Biochemist: The target is a Halomonas protein annotated as containing an antitoxin Xre/MbcA/ParS-like toxin-binding domain, and our sequence may be just one domain of it. The design is a 94-residue minibinder.

Target: MSRQRYTEEFKVEAIKQVTERGHPVAEVVDAEAVLDYVVNVFEDADIAREWLHCEVPALSGSRPMDLLGTSRGRQSIREALGKIECGEFS

Starting binder: SMELLVRRILESLKEGNEKRARRPFAFLLERLGKQSDYRKIKNASPEEAEEILEEVFSDEGVKEALKAVTGGKYSPEDIKEIYKLLYEAIKAAQ

In silico complex, binder last:
Amino acid sequence: MSRQRYTEEFKVEAIKQVTERGHPVAEVVDAEAVLDYVVNVFEDADIAREWLHCEVPALSGSRPMDLLGTSRGRQSIREALGKIECGEFS
Amino acid sequence: SMELLVRRILESLKEGNEKRARRPFAFLLERLGKQSDYRKIKNASPEEAEEILEEVFSDEGVKEALKAVTGGKYSPEDIKEIYKLLYEAIKAAQ
């Protein structure tokens, strides 16, 4: 099994939760884009997975994994990642 | 896990990859509820930054992770070098 397949596996599981609710294709595409952004921010799939399942203070203690299903949740994830990427914690 | 975060921080600092060090460190601070310390370190003198980093690394979970990652084989000088490299990595962010 390659590193690329292992790296993609957690994204498949996260996206499955979104697709199982019958969300429009655009919502699924946006969820995948957010997941790609998490990986890009950390440059490490293992760290990205850890963050997705961790209760994050910037998200009021929510797990990013639980926020993928709505546009508002995905925007909150992007804002939290932006703070990590830029080092701008308020 | 805290061990994963500490391992990636140390590996990235050893490689000179400041960006890859900053991100798990920011996450580590979030885990500790000390996310505001990132900006304090960024705005600090080297001496103040060392004091802040000493407090962060005094956390028992962080100390246990550091011991696990290094096998308990590090000197006080090694730790001060880690603080210096983290400070430099944070200062390099614009």
């Amino acid at each position: 099994m390659s590193r690329q397949r292992y790296t993609e596996e957690f994204k498949v599981e996260a996206i499955k939760q979104v697709t199982e609710r019958g969300h429009p294709v655009a919502e699924v595409v946006d969820a995948e884009a957010v997941l790609d952004y998490v990986v890009n921010v950390f440059e490490d799939a293992d760290i990205a997975r850890e963050w997705l399942h961790c209760e994050v203070p910037a998200l009021s203690g929510s797990r990013p994994m639980d926020l993928l299903g709505t546009s508002r949740g995905r925007q909150s994830i992007r804002e939290a990642l932006g703070k990590i990427e830029c080092g701008e914690f308020s | 896990s805290m061990e994963l975060l500490v391992r990636r921080i140390l590996e990235s600092l050893k490689e000179g990859n400041e960006k890859r060090a900053r991100r798990p460190f920011a996450f580590l601070l979030e885990r500790l509820g000390k996310q505001s310390d990132y900006r304090k370190i960024k705005n600090a003198s080297p001496e103040e930054a060392e004091e802040i980093l000493e407090e962060v690394f005094s956390d028992e979970g962080v100390k246990e992770a550091l011991k696990a990652v290094t096998g308990g084989k590090y000197s006080p000088e090694d730790i001060k070098e880690i603080y210096k490299l983290l400070y430099e990595a944070i200062k390099a962010a614009q």

What is the site like?

Structural biologist: It spans the target's Asn40 to Ala58 and Lys83 to Ser90. Hydrophobic residues such as Phe42, Ile47, Trp51, Ile84 and Phe89 lie among acidic ones, including Glu43, Asp44, Asp46 and Glu50. The binder meets them with its first three helices. All the structures and binding effects here come from computation, not measurement.

Biochemist: Each round alters the incumbent, the best design so far. What does L4F do in the binder's first helix?

Structural biologist: It is predicted to diminish binding. Leu4 rests against the target's Asp46 and Ile47, whereas with phenylalanine the model finds no reliable placement for the binder. The ring may be too bulky there.

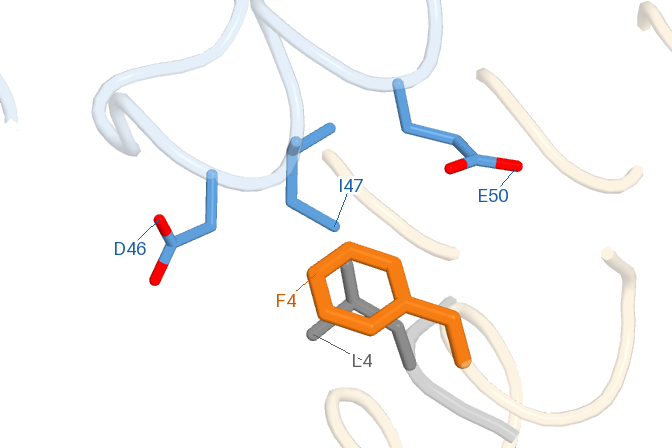
L4F beside the target's Asp46, Ile47 and Glu50, with the old side chain in gray, the new one in orange and target residues in blue. The close-ups each come from a single predicted structure, whose polar contacts are dashed; the description keeps to bonds found in a majority of the models.

Biochemist: And K42F, in the third helix?

Structural biologist: That design is far less likely to bind, by the model. Lys42 only grazes the target's Cys86, yet the substitution leaves the binding arrangement uncertain. So faint a contact doesn't explain so large a loss.

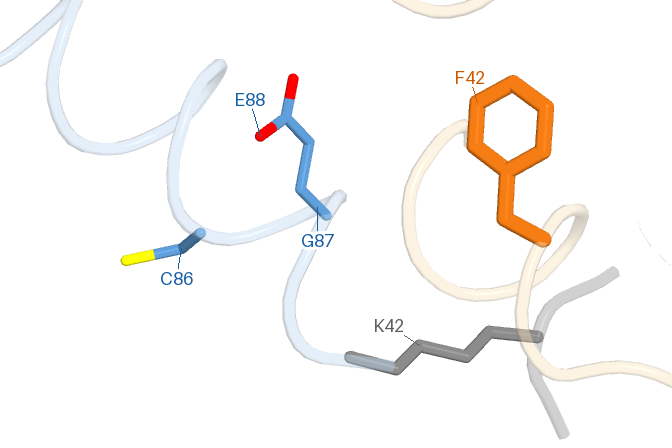
K42F with the target's Cys86, Gly87 and Glu88.

Biochemist: What about R39S, in the same helix?

Structural biologist: Predicted binding is essentially unchanged. Arg39 brushes the target's Phe89, and serine brushes Gly87 and Phe89. One marginal contact apparently serves as well as another, and the starting design stays.

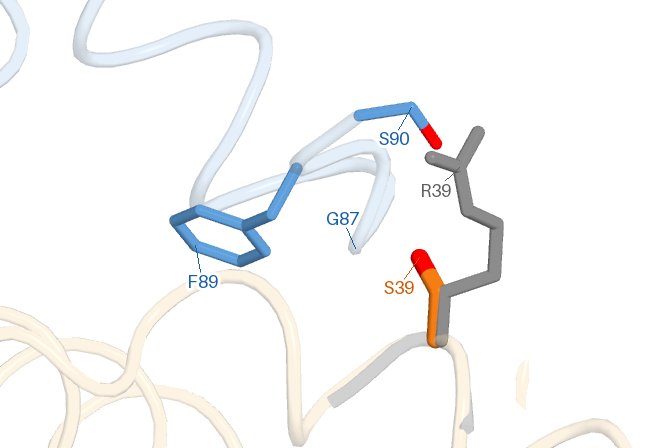
R39S near the target's Gly87, Phe89 and Ser90.

Biochemist: Suppose the charge is reversed, with R39E?

Structural biologist: This is predicted to boost binding, and it becomes the incumbent. Glu39 settles against the target's Phe89, which arginine hardly reached, and the binder's Arg20 gains a hydrogen bond to the backbone of target Glu43. Since serine made no difference, the benefit probably comes from glutamate's own fit and not simply from removing a positive charge.

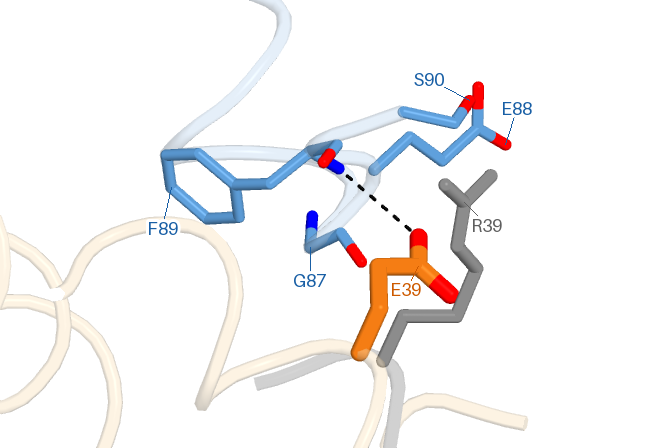
R39E with the target's Gly87, Glu88, Phe89 and Ser90.

Biochemist: How does A26M fare, in the second helix?

Structural biologist: It is superior by the score and is carried forward. Alanine reaches only the target's Phe89, while methionine's long, flexible, nonpolar chain covers Ile84 and Gly87 too, plausibly filling spare room. The binder's Arg22 now hydrogen-bonds to the target backbone at Ile84 and Glu85, and its Tyr38 does so at Gly87. Its Lys19 loses a salt bridge to target Glu43.

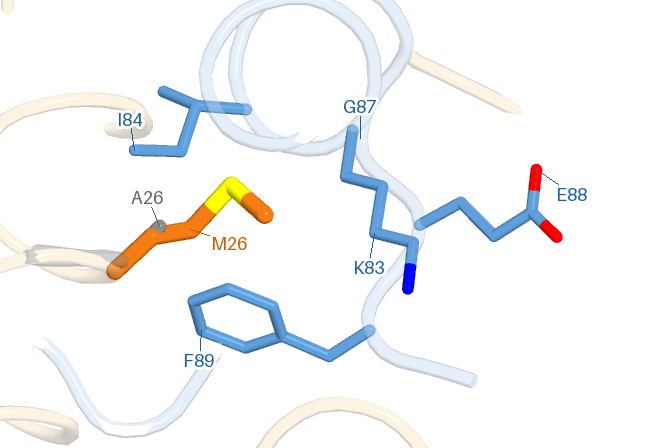
A26M among the target's Ile84, Gly87 and Phe89.

Biochemist: What happens with Y38R, in the third helix?

Structural biologist: Predicted binding diminishes sharply. Tyr38 lies against the target's Gly87 and Phe89 while hydrogen-bonding to the Gly87 backbone. With arginine, no convincing complex emerges. Arginine can donate hydrogen bonds too, so the missing ingredient may be the aromatic ring.

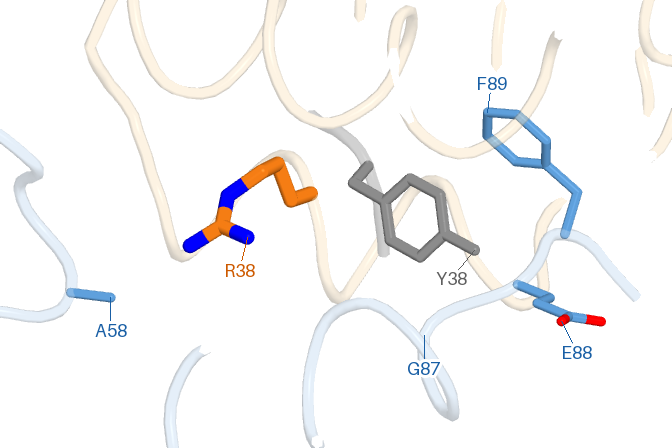
Y38R beside the target's Gly87, Glu88 and Phe89.

Biochemist: And P24F, in the second helix?

Structural biologist: By the model, that design is more likely to bind, so it takes over as the incumbent. Proline scarcely meets the target's Phe42, but the new ring nestles against Phe42, Asp44 and Ile47. The Lys19 salt bridge returns, though the binder's Leu5 lets go of target Ile47 and its Arg23 of target Phe42. I infer better coverage of a hydrophobic patch, and removing proline may also ease the helix.

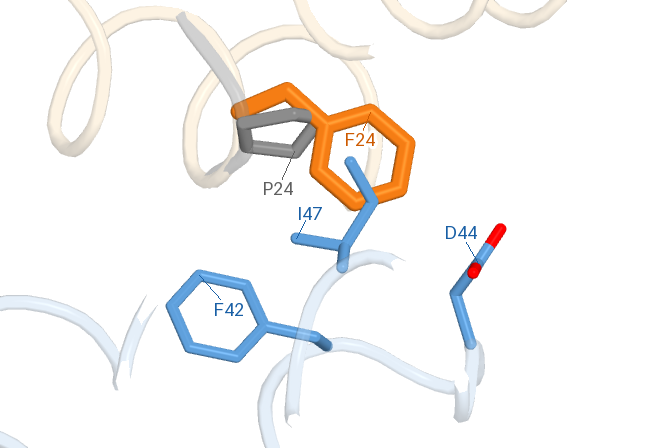
P24F with the target's Phe42, Asp44 and Ile47.

Biochemist: What does R22I do, nearby?

Structural biologist: It is far inferior by the score. Arg22 hydrogen-bonds to the target backbone at Ile84 and Glu85 and leans on Gly87. Isoleucine, shorter and without a side-chain donor, keeps no lasting contact. The binder's Glu39 also leaves target Phe89, which suggests that the arginine helps seat this whole end.

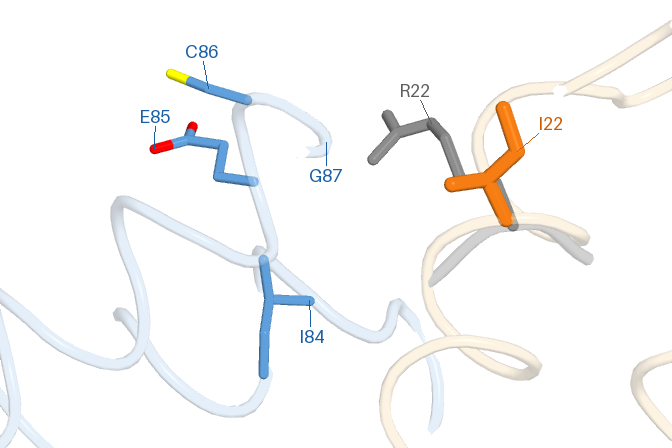
R22I near the target's Ile84, Glu85 and Gly87.

Biochemist: What if the methionine becomes glutamine, M26Q?

Structural biologist: That is predicted to diminish binding greatly. Gln26 keeps the target's Ile84 but gives up Gly87 and Phe89, and the binder's Arg22 loses its bond to the target's Glu85 backbone. Glutamine is about as long as methionine, so its polar tip is the likely problem.

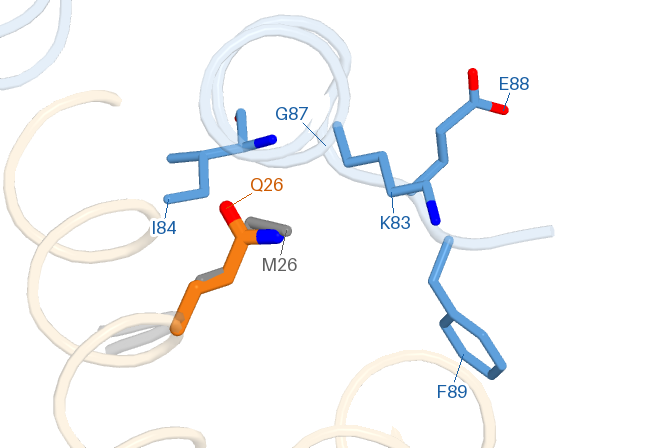
M26Q among the target's Ile84, Gly87 and Phe89.

Biochemist: And the shorter amide, M26N?

Structural biologist: This too is much less likely to bind than the incumbent, by the model. Asn26 touches only the target's Ile84, and the binder's Arg22 loses both backbone bonds. A new salt bridge from binder Arg23 to target Glu85 doesn't compensate. Together with alanine, the amides suggest that this position needs both reach and nonpolar character.

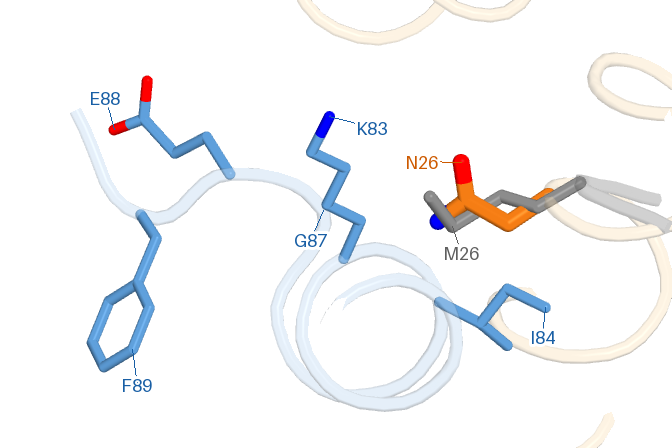
M26N with the target's Ile84, Gly87 and Phe89.

Biochemist: One residue along, what about F27I?

Structural biologist: The substitution is far inferior by the score. Phe27 sits in a hollow formed by the target's Phe42, Ile47, Glu50, Trp51 and Cys54. With isoleucine, the model cannot dock the binder with any certainty. A smaller, branched side chain presumably cannot stand in for the flat ring.

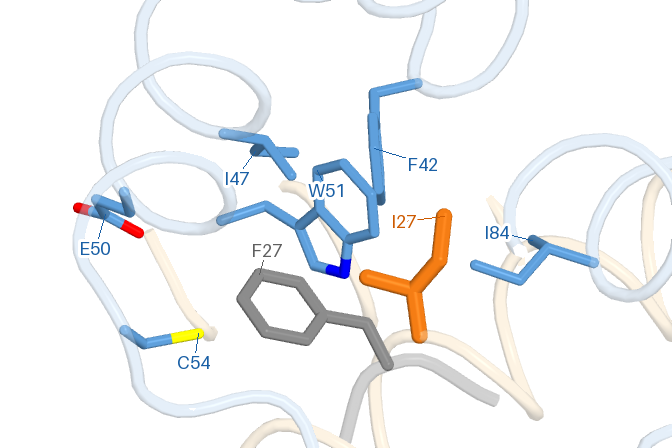
F27I amid the target's Phe42, Ile47, Glu50, Trp51 and Cys54.

Biochemist: How about R31Q, further along that helix?

Structural biologist: By the model, it is about as likely to bind, and the incumbent stands. Gln31 retains arginine's contact with the target's Cys54 but drops the salt bridge to Glu50. That pairing seems to add little, as is common for salt bridges open to water.

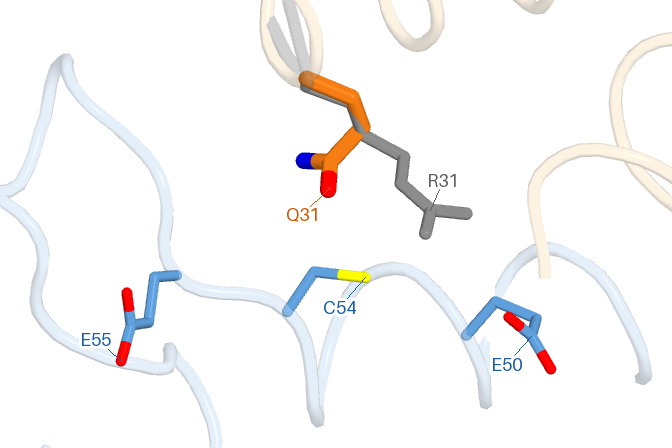
R31Q beside the target's Glu50 and Cys54.

Biochemist: What comes of F27L?

Structural biologist: A large drop in binding is predicted. Leucine still touches the target's Phe42 and Trp51 but misses Ile47, Glu50 and Cys54, and the binder's Glu30 loses its hydrogen bond to Trp51. Being hydrophobic appears insufficient if the side chain leaves the hollow partly empty.

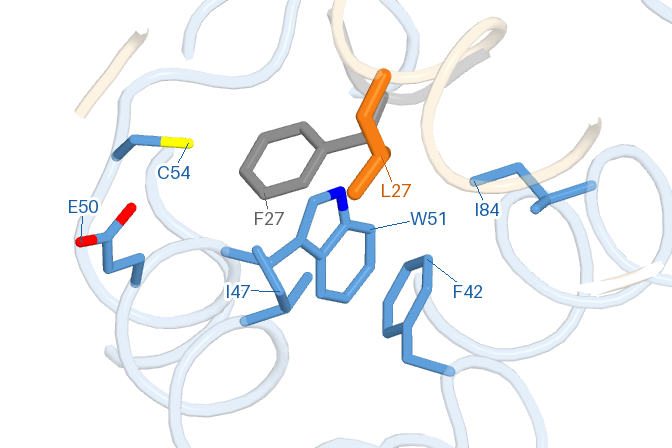
F27L with the target's Phe42, Ile47, Trp51 and Cys54.

Biochemist: And Q35H, in the third helix?

Structural biologist: The two are roughly level by the score, so glutamine stays. Histidine lies against the target's Pro57 and Phe89 just as glutamine does. The binder's Leu5 picks up target Ile47 and its Glu30 picks up Pro57, without evident benefit.

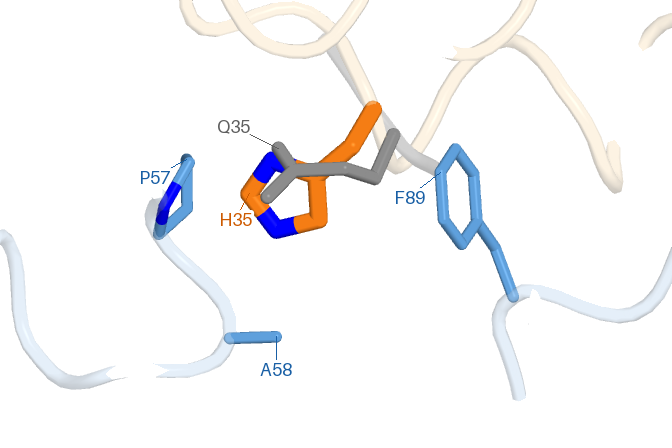
Q35H near the target's Pro57, Ala58 and Phe89.

Biochemist: What does F27Q do?

Structural biologist: It makes the design far less likely to bind, by the model. Of the ring's partners, glutamine keeps only the target's Phe42, and the binder's Arg22 loses its hold on Ile84, Glu85 and Gly87. New contacts elsewhere, such as binder Leu29 on target Phe89, hint at a shifted binder. Like isoleucine and leucine, glutamine probably fails to fill the hollow, and it is polar besides.

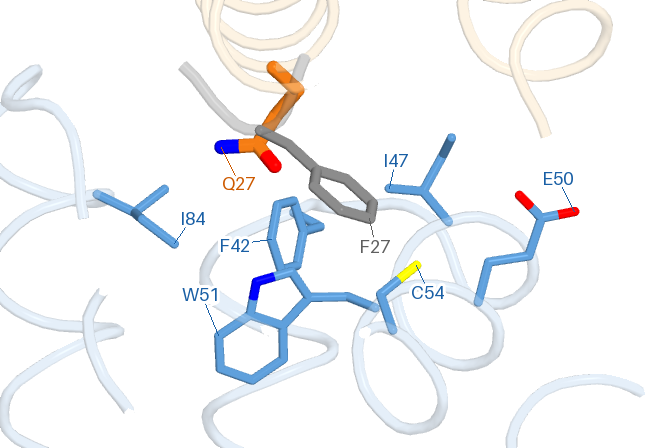
F27Q amid the target's Phe42, Ile47, Trp51 and Cys54.

Biochemist: What about Q35K?

Structural biologist: Lysine there is predicted to diminish binding. It keeps the target's Phe89, loses Pro57 and brings a positive charge close to the target's Lys83. The binder's Arg22 also loses its backbone bonds. Repulsion is a plausible cause, given that histidine, usually neutral, is tolerated.

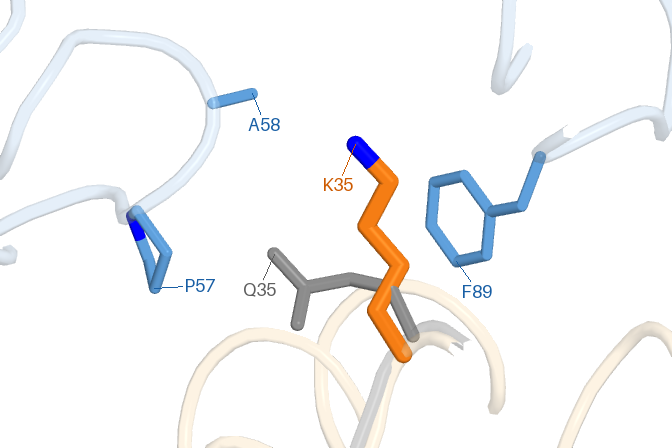
Q35K with the target's Pro57, Ala58 and Phe89.

Biochemist: And G33V, in the loop between the second and third helices?

Structural biologist: By the score, it is inferior by a wide margin. Gly33 just skims the target's Pro57, and valine makes no stable contact. Far away, the binder's Leu4 comes off target Asp46 and Glu50. The local contacts explain little, but glycine can adopt backbone angles that valine resists, so the turn may be distorted.

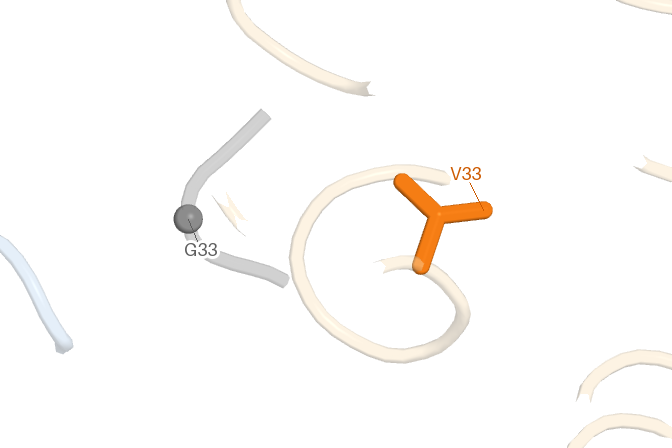
G33V with the old binder laid onto the new pose and no target residue close enough to be drawn.

Biochemist: What does S1N do at the binder's amino terminus?

Structural biologist: It leaves predicted binding about where it was, and isn't adopted. Ser1 hydrogen-bonds through its backbone to the target's Glu50, while asparagine has no persistent partner. A bond from a presumably mobile chain end seems dispensable.

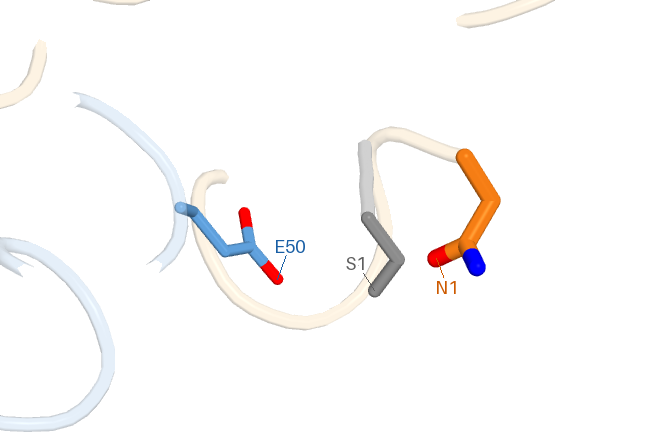
S1N beside the target's Glu50.

Biochemist: Which design comes out best overall?

Structural biologist: The one carrying P24F+A26M+R39E. It is far superior to the start by the score, and its interface is predicted with confidence.

Final binder: SMELLVRRILESLKEGNEKRARRFFMFLLERLGKQSDYEKIKNASPEEAEEILEEVFSDEGVKEALKAVTGGKYSPEDIKEIYKLLYEAIKAAQ

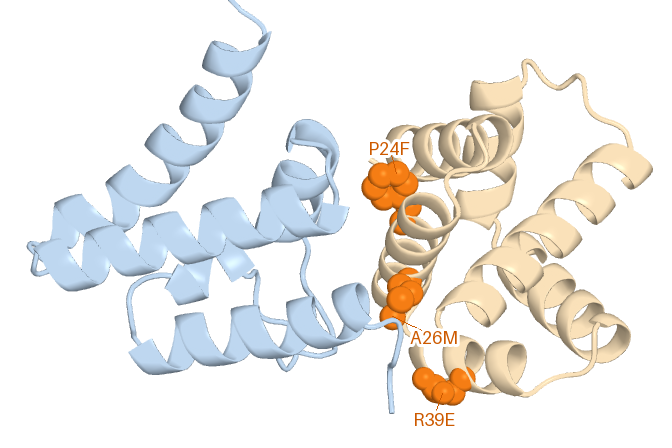
The final complex, with the target in pale blue, the binder in pale orange and the side chains that differ from the start as orange spheres.

Biochemist: So what does this target want from a binder?

Structural biologist: The predictions favor a well-filled hydrophobic center on the binder's second helix. That means Phe27 in the hollow by the target's Trp51, Phe24 against its Phe42 and Ile47, and a long nonpolar residue such as Met26 across its Ile84, Gly87 and Phe89.

Around that center, they favor side chains that hydrogen-bond to the target's backbone. In the final model, the binder's Arg22 reaches Ile84 and Glu85, Tyr38 and Lys42 reach Gly87, and Glu39 reaches Phe89. The binder's Arg8, Lys19 and Arg20 pair with the acidic stretch from Glu43 to Asp46, and Arg23 bonds to the target's Val41 and Glu85 backbone, but none of these is tested by substitution.

Binder positions 1 and 31 look forgiving, as does 35 for glutamine or histidine. The predictions argue against smaller or polar side chains at 27, amides at 26, phenylalanine at 4 or 42, and lysine at 35 near the target's Lys83. They also favor keeping the arginine at 22, the tyrosine ring at 38 and the loop glycine at 33.